Student: The target is arsenate reductase, with the sequence: MITIYQYPKCSTCQRAMTELKQLVSDFEVIDVKANPPKAQDLKHWMETSGYTIKNFFNTSGNSYRDLGLKDKIDHLSLDEAAELLATDGMLIKRPILIKDGNVLQVGYRKPYQDLNLS

The starting minibinder is: QLYERFPSVEEFRRYLINRGREIAEEYIEREGTILGESIFDDFQDSAPEIKDLKELEELFRDTFEDLLQ

The predicted pose of the binder on its target:
């Protein structure tokens, strides 16, 4: 099962969605603002994906800036980061591509065609 | 400091968008990945909402940090 966490107004997400639709006929789409992932899922992803805690944060976003997170991010525990991200979906780096509950990619760094979607 | 050379936030934003595009294009050409395009789009989505010159420069530096390594 392929799931993409995204924000519809995000330009990067729009490009990622266009590619994903070309590669996969059936997948789940979640709006991170409307339905942020639960803290438990975020902790699992951060622990198992190989990405850093900071990689899961939308550092270009207003929510990140408004909370002053640039000065705090290196000091957040995993639990603190997961709870914060679950509370405000606009803090979450997007898109996030999930296969069978595990992260394939955080952000849009490599074309999805180069990932193992099968 | 760079922001000190610009009379308005609008002029500085335009300069930074152009500069960010150049950085992203050079990164894509050098590395052959779409990350540069994603980073530029993130900046372009966020930059119009920033009204302070210092904050805009900080956003630019933070956003493009990964491409300048």
């Amino acid at each position: 099962m392929i799931t993409i966490y995204q924000y519809p107004k995000c330009s990067t997400c729009q490009r990622a969605m266009t590619e994903l639709k070309q590669l996969v006929s059936d997948f789940e789409v979640i709006d991170v603002k409307a339905n942020p992932p639960k803290a438990q899922d975020l902790k699992h992803w951060m622990e198992t994906s190989g990405y850093t805690i900071k990689n899961f944060f939308n550092t270009s976003g207003n929510s990140y800036r408004d909370l002053g997170l640039k000065d705090k991010i290196d000091h957040l525990s995993l639990d603190e980061a997961a709870e914060l991200l679950a509370t405000d979906g606009m803090l979450i780096k997007r898109p996030i591509l999930i296969k069978d509950g595990n992260v394939l990619q955080v952000g849009y760094r490599k074309p999805y065609q180069d990932l193992n979607l099968s | 400091q760079l922001y000190e050379r610009f009379p308005s936030v609008e002029e500085f934003r335009r300069y930074l968008i152009n500069r960010g595009r150049e950085i992203a294009e050079e990164y894509i050409e050098r590395e052959g990945t779409i990350l540069g395009e994603s980073i530029f789009d993130d900046f372009q989505d966020s930059a119009p909402e920033i009204k302070d010159l210092k904050e805009l420069e900080e956003l630019f530096r933070d956003t493009f940090e990964d491409l300048l390594q």

All structures and binding outcomes here are computed predictions, not measurements.

Binder Asp42 hydrogen-bonds to target Thr12 and forms a salt bridge with target Lys93. What does Asp42 to Leu do to the strength of the complex?

Tutor: It is predicted to weaken it greatly, leaving no reliable bound structure. Leucine can make neither polar interaction, and probably leaves the target's lysine without a partner.

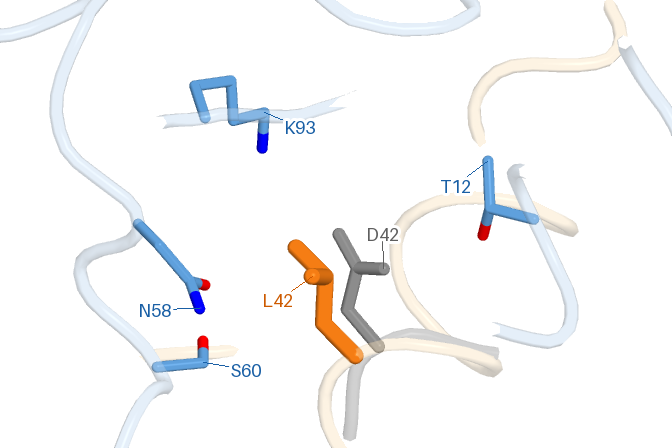
Asp42 to Leu, with the old side chain gray, the new one orange, and target Thr12, Asn58, Ser60 and Lys93 blue. Here and below, any dashes link polar atoms that lie close in one sampled model; some don't hold up in repeat predictions, and the text doesn't count them.

Student: Binder Ser38 hydrogen-bonds with target Thr12, Arg15 and the backbone of Tyr108, and nestles against that tyrosine. Does Ser38 to Leu weaken or strengthen the grip?

Tutor: It weakens the modelled grip severely, and the mutant cannot be placed with confidence. Leucine lacks the hydroxyl and is probably too bulky here.

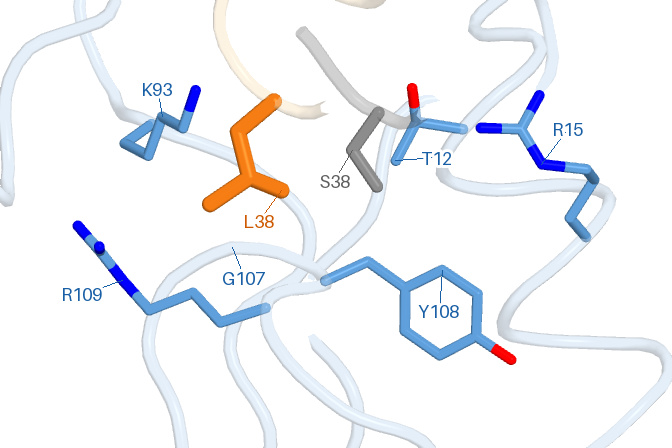
Ser38 to Leu, among target residues including Thr12, Arg15 and Tyr108.

Student: Binder Asp62 lies against target Lys70 in a salt bridge. What would you expect from Asp62 to Asn?

Tutor: Expect roughly unchanged binding, so it is not kept. Asn62 trades the bridge for a backbone hydrogen bond with target Thr59. Binder Glu58 gains contact with target Arg65, while binder Ser38 loses its bond to target Arg15. These changes may cancel out.

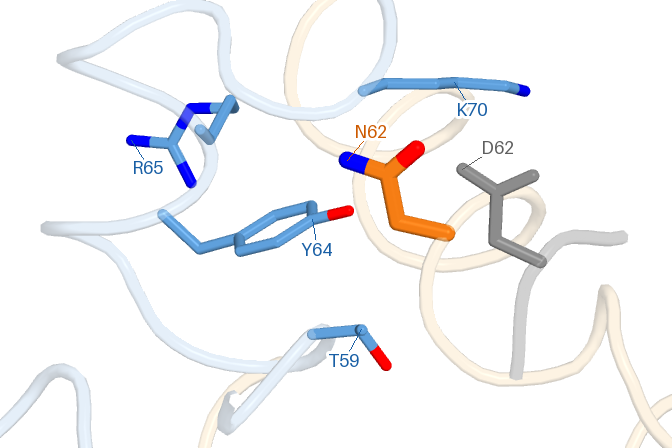
Asp62 to Asn, with target Thr59, Tyr64, Arg65 and Lys70.

Student: Binder Ile34 rests on the target loop from Tyr108 to Pro111. What does Ile34 to Ser do to the complex?

Tutor: It weakens it sharply in the prediction, with no convincing bound arrangement. Small, polar serine probably cannot cover the loop as isoleucine does.

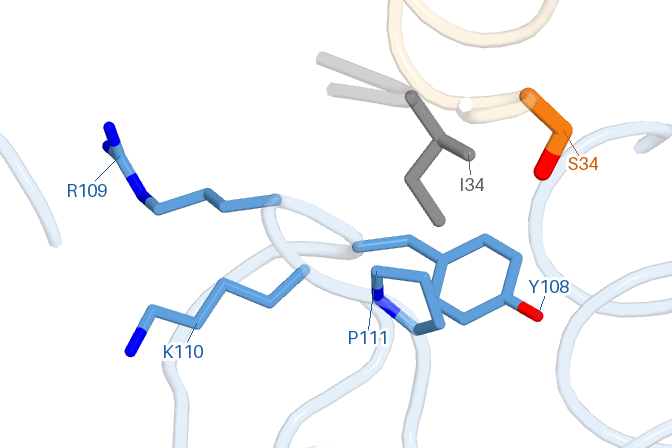
Ile34 to Ser, beside target Tyr108, Arg109, Lys110 and Pro111.

Student: Binder Leu35 leans on target Arg109. Does Leu35 to Ala loosen or tighten the grip?

Tutor: It loosens the predicted grip, and the binder's placement becomes uncertain. Alanine is probably too short to reach the nonpolar stretch of the arginine side chain.

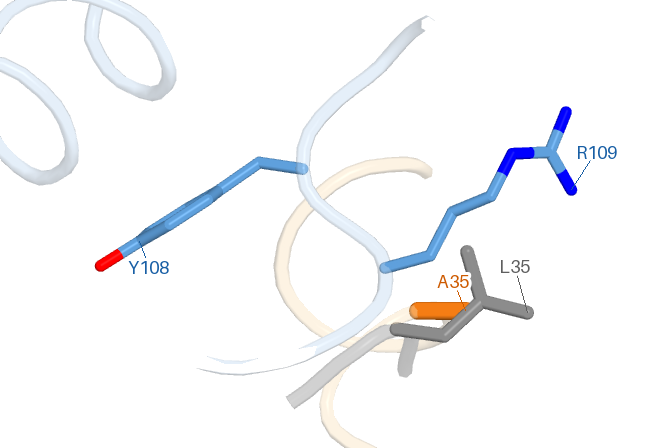
Leu35 to Ala, beside target Tyr108 and Arg109.

Student: What would you expect from binder Ile34 to Met, at that same contact with the target's Tyr108 to Pro111 loop?

Tutor: Expect weaker binding, with no dependable structure. The loss is milder than with serine, suggesting that hydrophobicity helps but isoleucine's branched shape matters too.

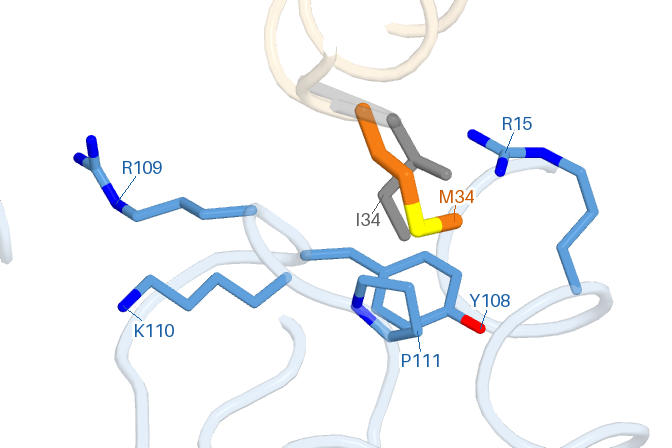
Ile34 to Met, with target Arg15 and Tyr108 to Pro111.

Student: Binder Glu37 forms a salt bridge with target Arg15, binder Asp45 hydrogen-bonds to target Ser11, and binder Leu59 touches target Ser60. What do Glu37 to Gly, Asp45 to Ala and Leu59 to Gly do together?

Tutor: They greatly weaken the computed complex, leaving its geometry unresolved. Three contacting side chains are cut back, and glycines may destabilize both interface helices, so no single replacement can be blamed.

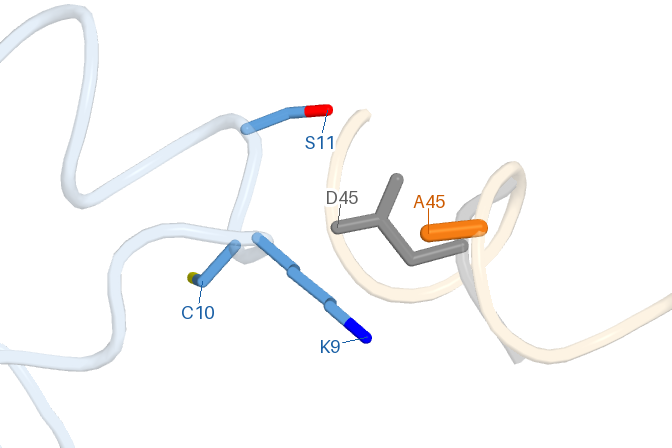
Asp45 to Ala, overlaid on the earlier design's pose, with target Lys9, Cys10 and Ser11.

Student: Binder Glu55 only grazes target Arg65. Does Glu55 to Asp weaken or strengthen the grip?

Tutor: It strengthens the predicted grip, and this mutant becomes the best design so far. Asp55 carries the same charge on a shorter side chain and still only brushes the arginine, so the contacts do not explain the gain.

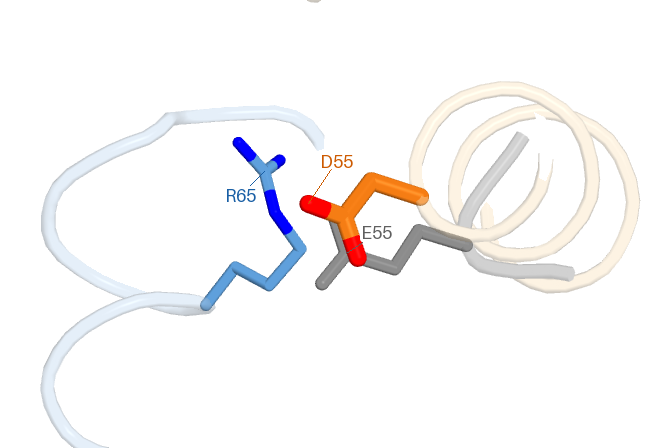
Glu55 to Asp, near target Arg65.

Student: Binder Asp45 hydrogen-bonds to both the backbone and side chain of target Ser11. What would you expect from Asp45 to His?

Tutor: Expect much weaker binding than the best design so far, and no trustworthy placement. The larger, mostly neutral ring probably cannot reproduce the carboxylate's hydrogen bonds.

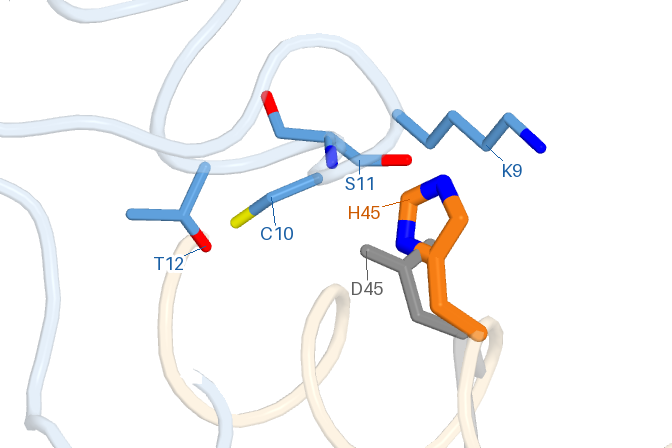
Asp45 to His, overlaid on the earlier design's pose, with target Lys9 to Thr12.

Student: What does binder Asp45 to Leu do to the complex, at the same contact with target Ser11?

Tutor: It too is predicted to weaken it greatly, with no clear binding mode. Leucine resembles aspartate in shape, but its side chain cannot hydrogen-bond. Target Ser11 begins a helix, where exposed backbone amides generally suit a small, negative acceptor.

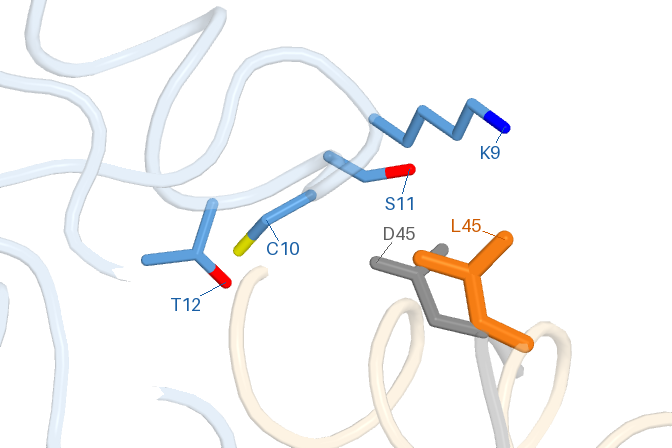
Asp45 to Leu, overlaid on the earlier design's pose, with target Lys9 to Thr12.

Student: Binder Glu37 lies along target Arg15 and pairs with its charge. Does Glu37 to Gln loosen or tighten the grip?

Tutor: It tightens the modelled grip greatly, and joins Asp55 in the best design so far. Gln37 still lies along the arginine but loses the salt bridge. The contacts do not account for the gain, though a neutral amide may cost less to withdraw from water.

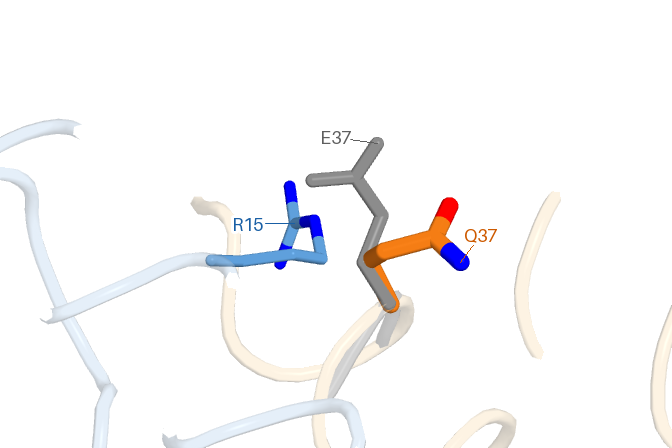
Glu37 to Gln, beside target Arg15.

Student: Binder Ile34 covers the target's Tyr108 loop, binder Ser46 hydrogen-bonds to the backbone of target Ser60, and binder Gln69 has no lasting contact. What would you expect from Ile34 to Asp, Ser46 to Ala and Gln69 to Asp?

Tutor: Expect far weaker binding, without a credible bound structure. A charge at position 34 is a plausible cause, given the serine and methionine mutants, but these replacements are not separated.

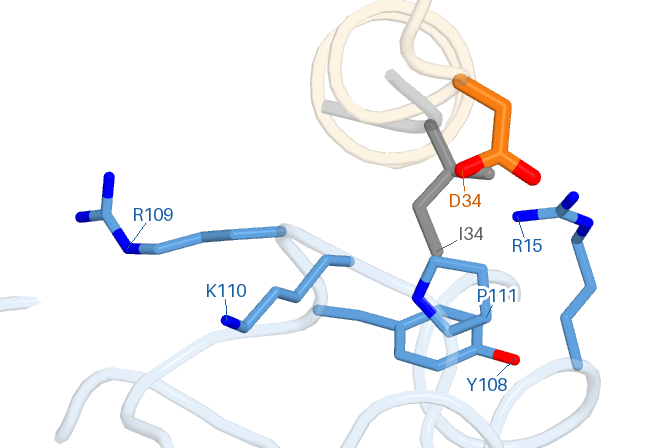
Ile34 to Asp, overlaid on the earlier design's pose, with target Arg15 and Tyr108 to Pro111.

Student: Binder Asp41 touches target Ser11, binder Leu59 touches target Ser60, and binder Asp62 pairs with target Lys70. What do Asp41 to Leu, Leu59 to Thr and Asp62 to Asn do to the complex?

Tutor: They strengthen it in the prediction, and all three enter the best design so far. Leu41 touches target Ser11 and Arg15. Binder Thr59 keeps the Ser60 contact and hydrogen-bonds to target Arg65. Asn62 sits against target Thr59, Tyr64 and Lys70, making a backbone hydrogen bond with that threonine.

Elsewhere, binder Glu58 and Thr63 gain contact with target Arg65 and Ser60 respectively, while binder Gln37 and Glu49 let go of target Arg15 and Asn62. Broader packing may explain the gain, but credit belongs to the group, since Asp62 to Asn alone changes little in the starting design and the others are never isolated.

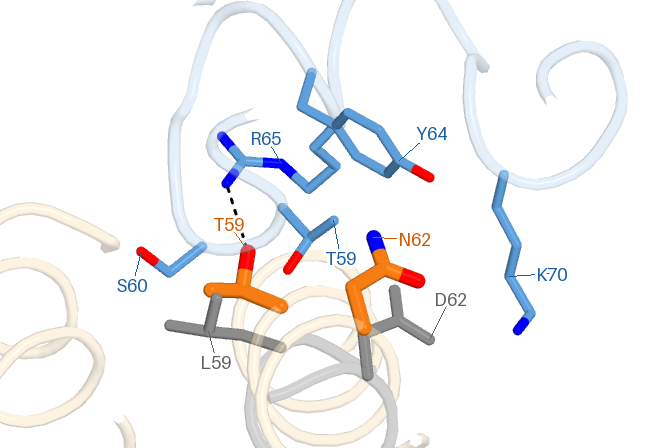
Asp62 to Asn and Leu59 to Thr, with target Thr59, Ser60, Tyr64, Arg65 and Lys70.

Student: Binder Glu58 now rests against target Arg65. Does Glu58 to Ile weaken or strengthen the grip?

Tutor: Neither. The predicted grip is essentially unchanged, so Glu58 stays. Isoleucine makes the same contact, and binder Glu65 gains packing against target Lys70. Position 58 seems not to need a charge.

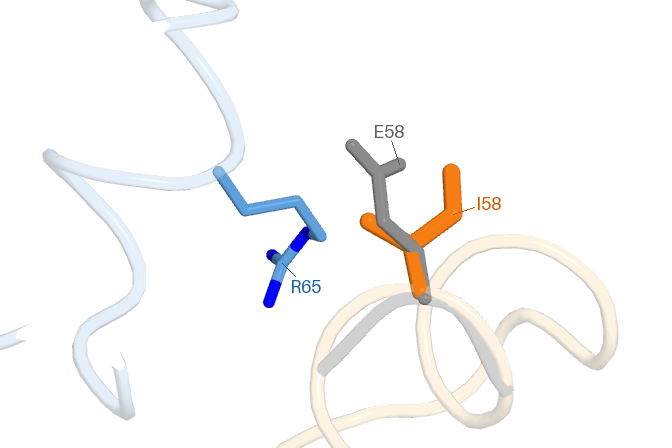
Glu58 to Ile, beside target Arg65.

Student: What would you expect from binder Leu35 to Trp, where the leucine meets target Arg109?

Tutor: Expect about the same binding, so Leu35 stays. Tryptophan spreads over target Lys93, Gly107, Tyr108 and Arg109. Binder Glu49 regains its hydrogen bond to target Asn62, and binder Asp66 hydrogen-bonds to target Thr59 and pairs with target Lys93. Taken with the alanine mutant, this suggests that leucine already supplies enough bulk.

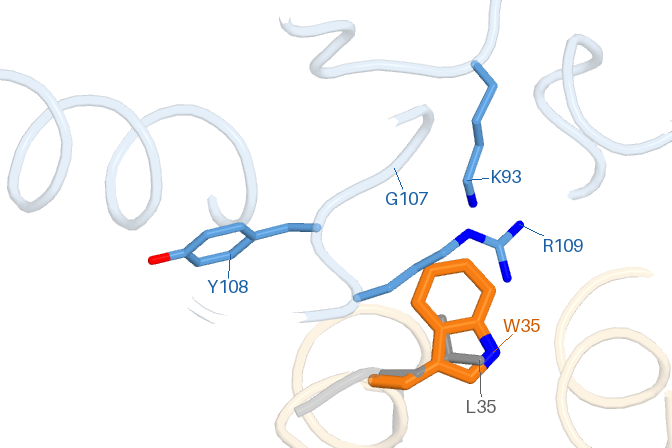
Leu35 to Trp, with target Lys93, Gly107, Tyr108 and Arg109.

Student: Binder Ile34 covers the target's Tyr108 loop, binder Asp42 engages target Thr12 and Lys93, and binder Asp55 by now forms a salt bridge with target Arg65. What do Ile34 to Ser, Asp42 to Glu and Asp55 to Glu do to the complex?

Tutor: They are predicted to weaken it greatly, and none is kept. Ser34 makes a backbone-to-backbone hydrogen bond with target Arg109 but rests only on Lys110. Glu42 keeps its salt bridge but loses target Thr12. Glu55 keeps its bridge too, but sits near the like charge of binder Asp66. Ile34 to Ser could suffice, given its effect alone, though the longer acids may contribute.

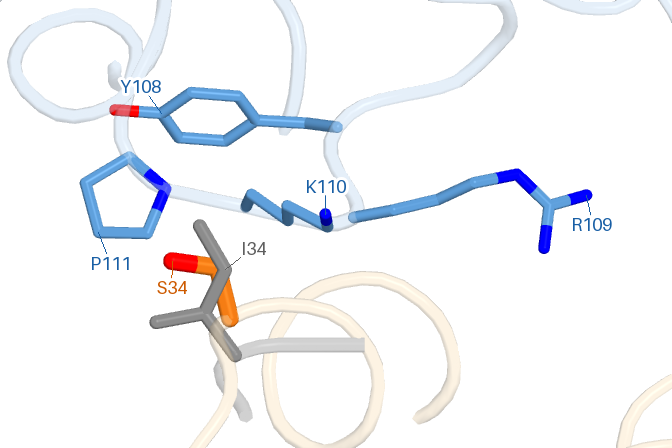
Ile34 to Ser in the triple mutant, with target Tyr108 to Pro111.

Student: Which design ranks highest overall?

Tutor: The one carrying Glu37 to Gln, Asp41 to Leu, Glu55 to Asp, Leu59 to Thr and Asp62 to Asn. It is predicted to bind far better than the start, with a confidently modelled interface.

Its sequence is: QLYERFPSVEEFRRYLINRGREIAEEYIEREGTILGQSIFLDFQDSAPEIKDLKDLEETFRNTFEDLLQ

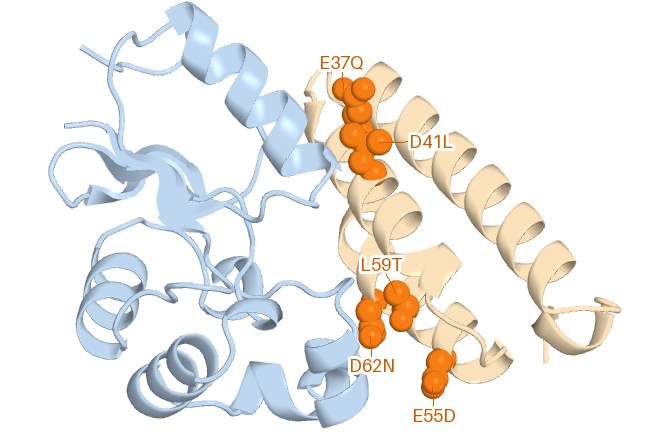
The final complex, with the target pale blue, the binder pale orange, and side chains that differ from the start as orange spheres.

Student: What does this target want from a binder?

Tutor: On the binder's second helix, the predictions favor branched, hydrophobic Ile34 against the target's Tyr108 to Pro111 loop, with leucine or a larger hydrophobe at 35. They also favor short polar side chains: Ser38 for target Thr12 and Tyr108, Asp42 for target Thr12 and Lys93, and Asp45 for target Ser11. At binder position 37, glutamine is strongly preferred to glutamate.

On the third helix, they favor Asp55 near target Arg65, while position 58 accepts glutamate or isoleucine. Binder Thr59 and Asn62 are favored as a set with Leu41.

The predictions argue against shrinking 34 or 35, putting methionine at 34, crowding 38, or removing the carboxylate at 42 or 45. Extra contacts and salt bridges do not by themselves mean stronger predicted binding.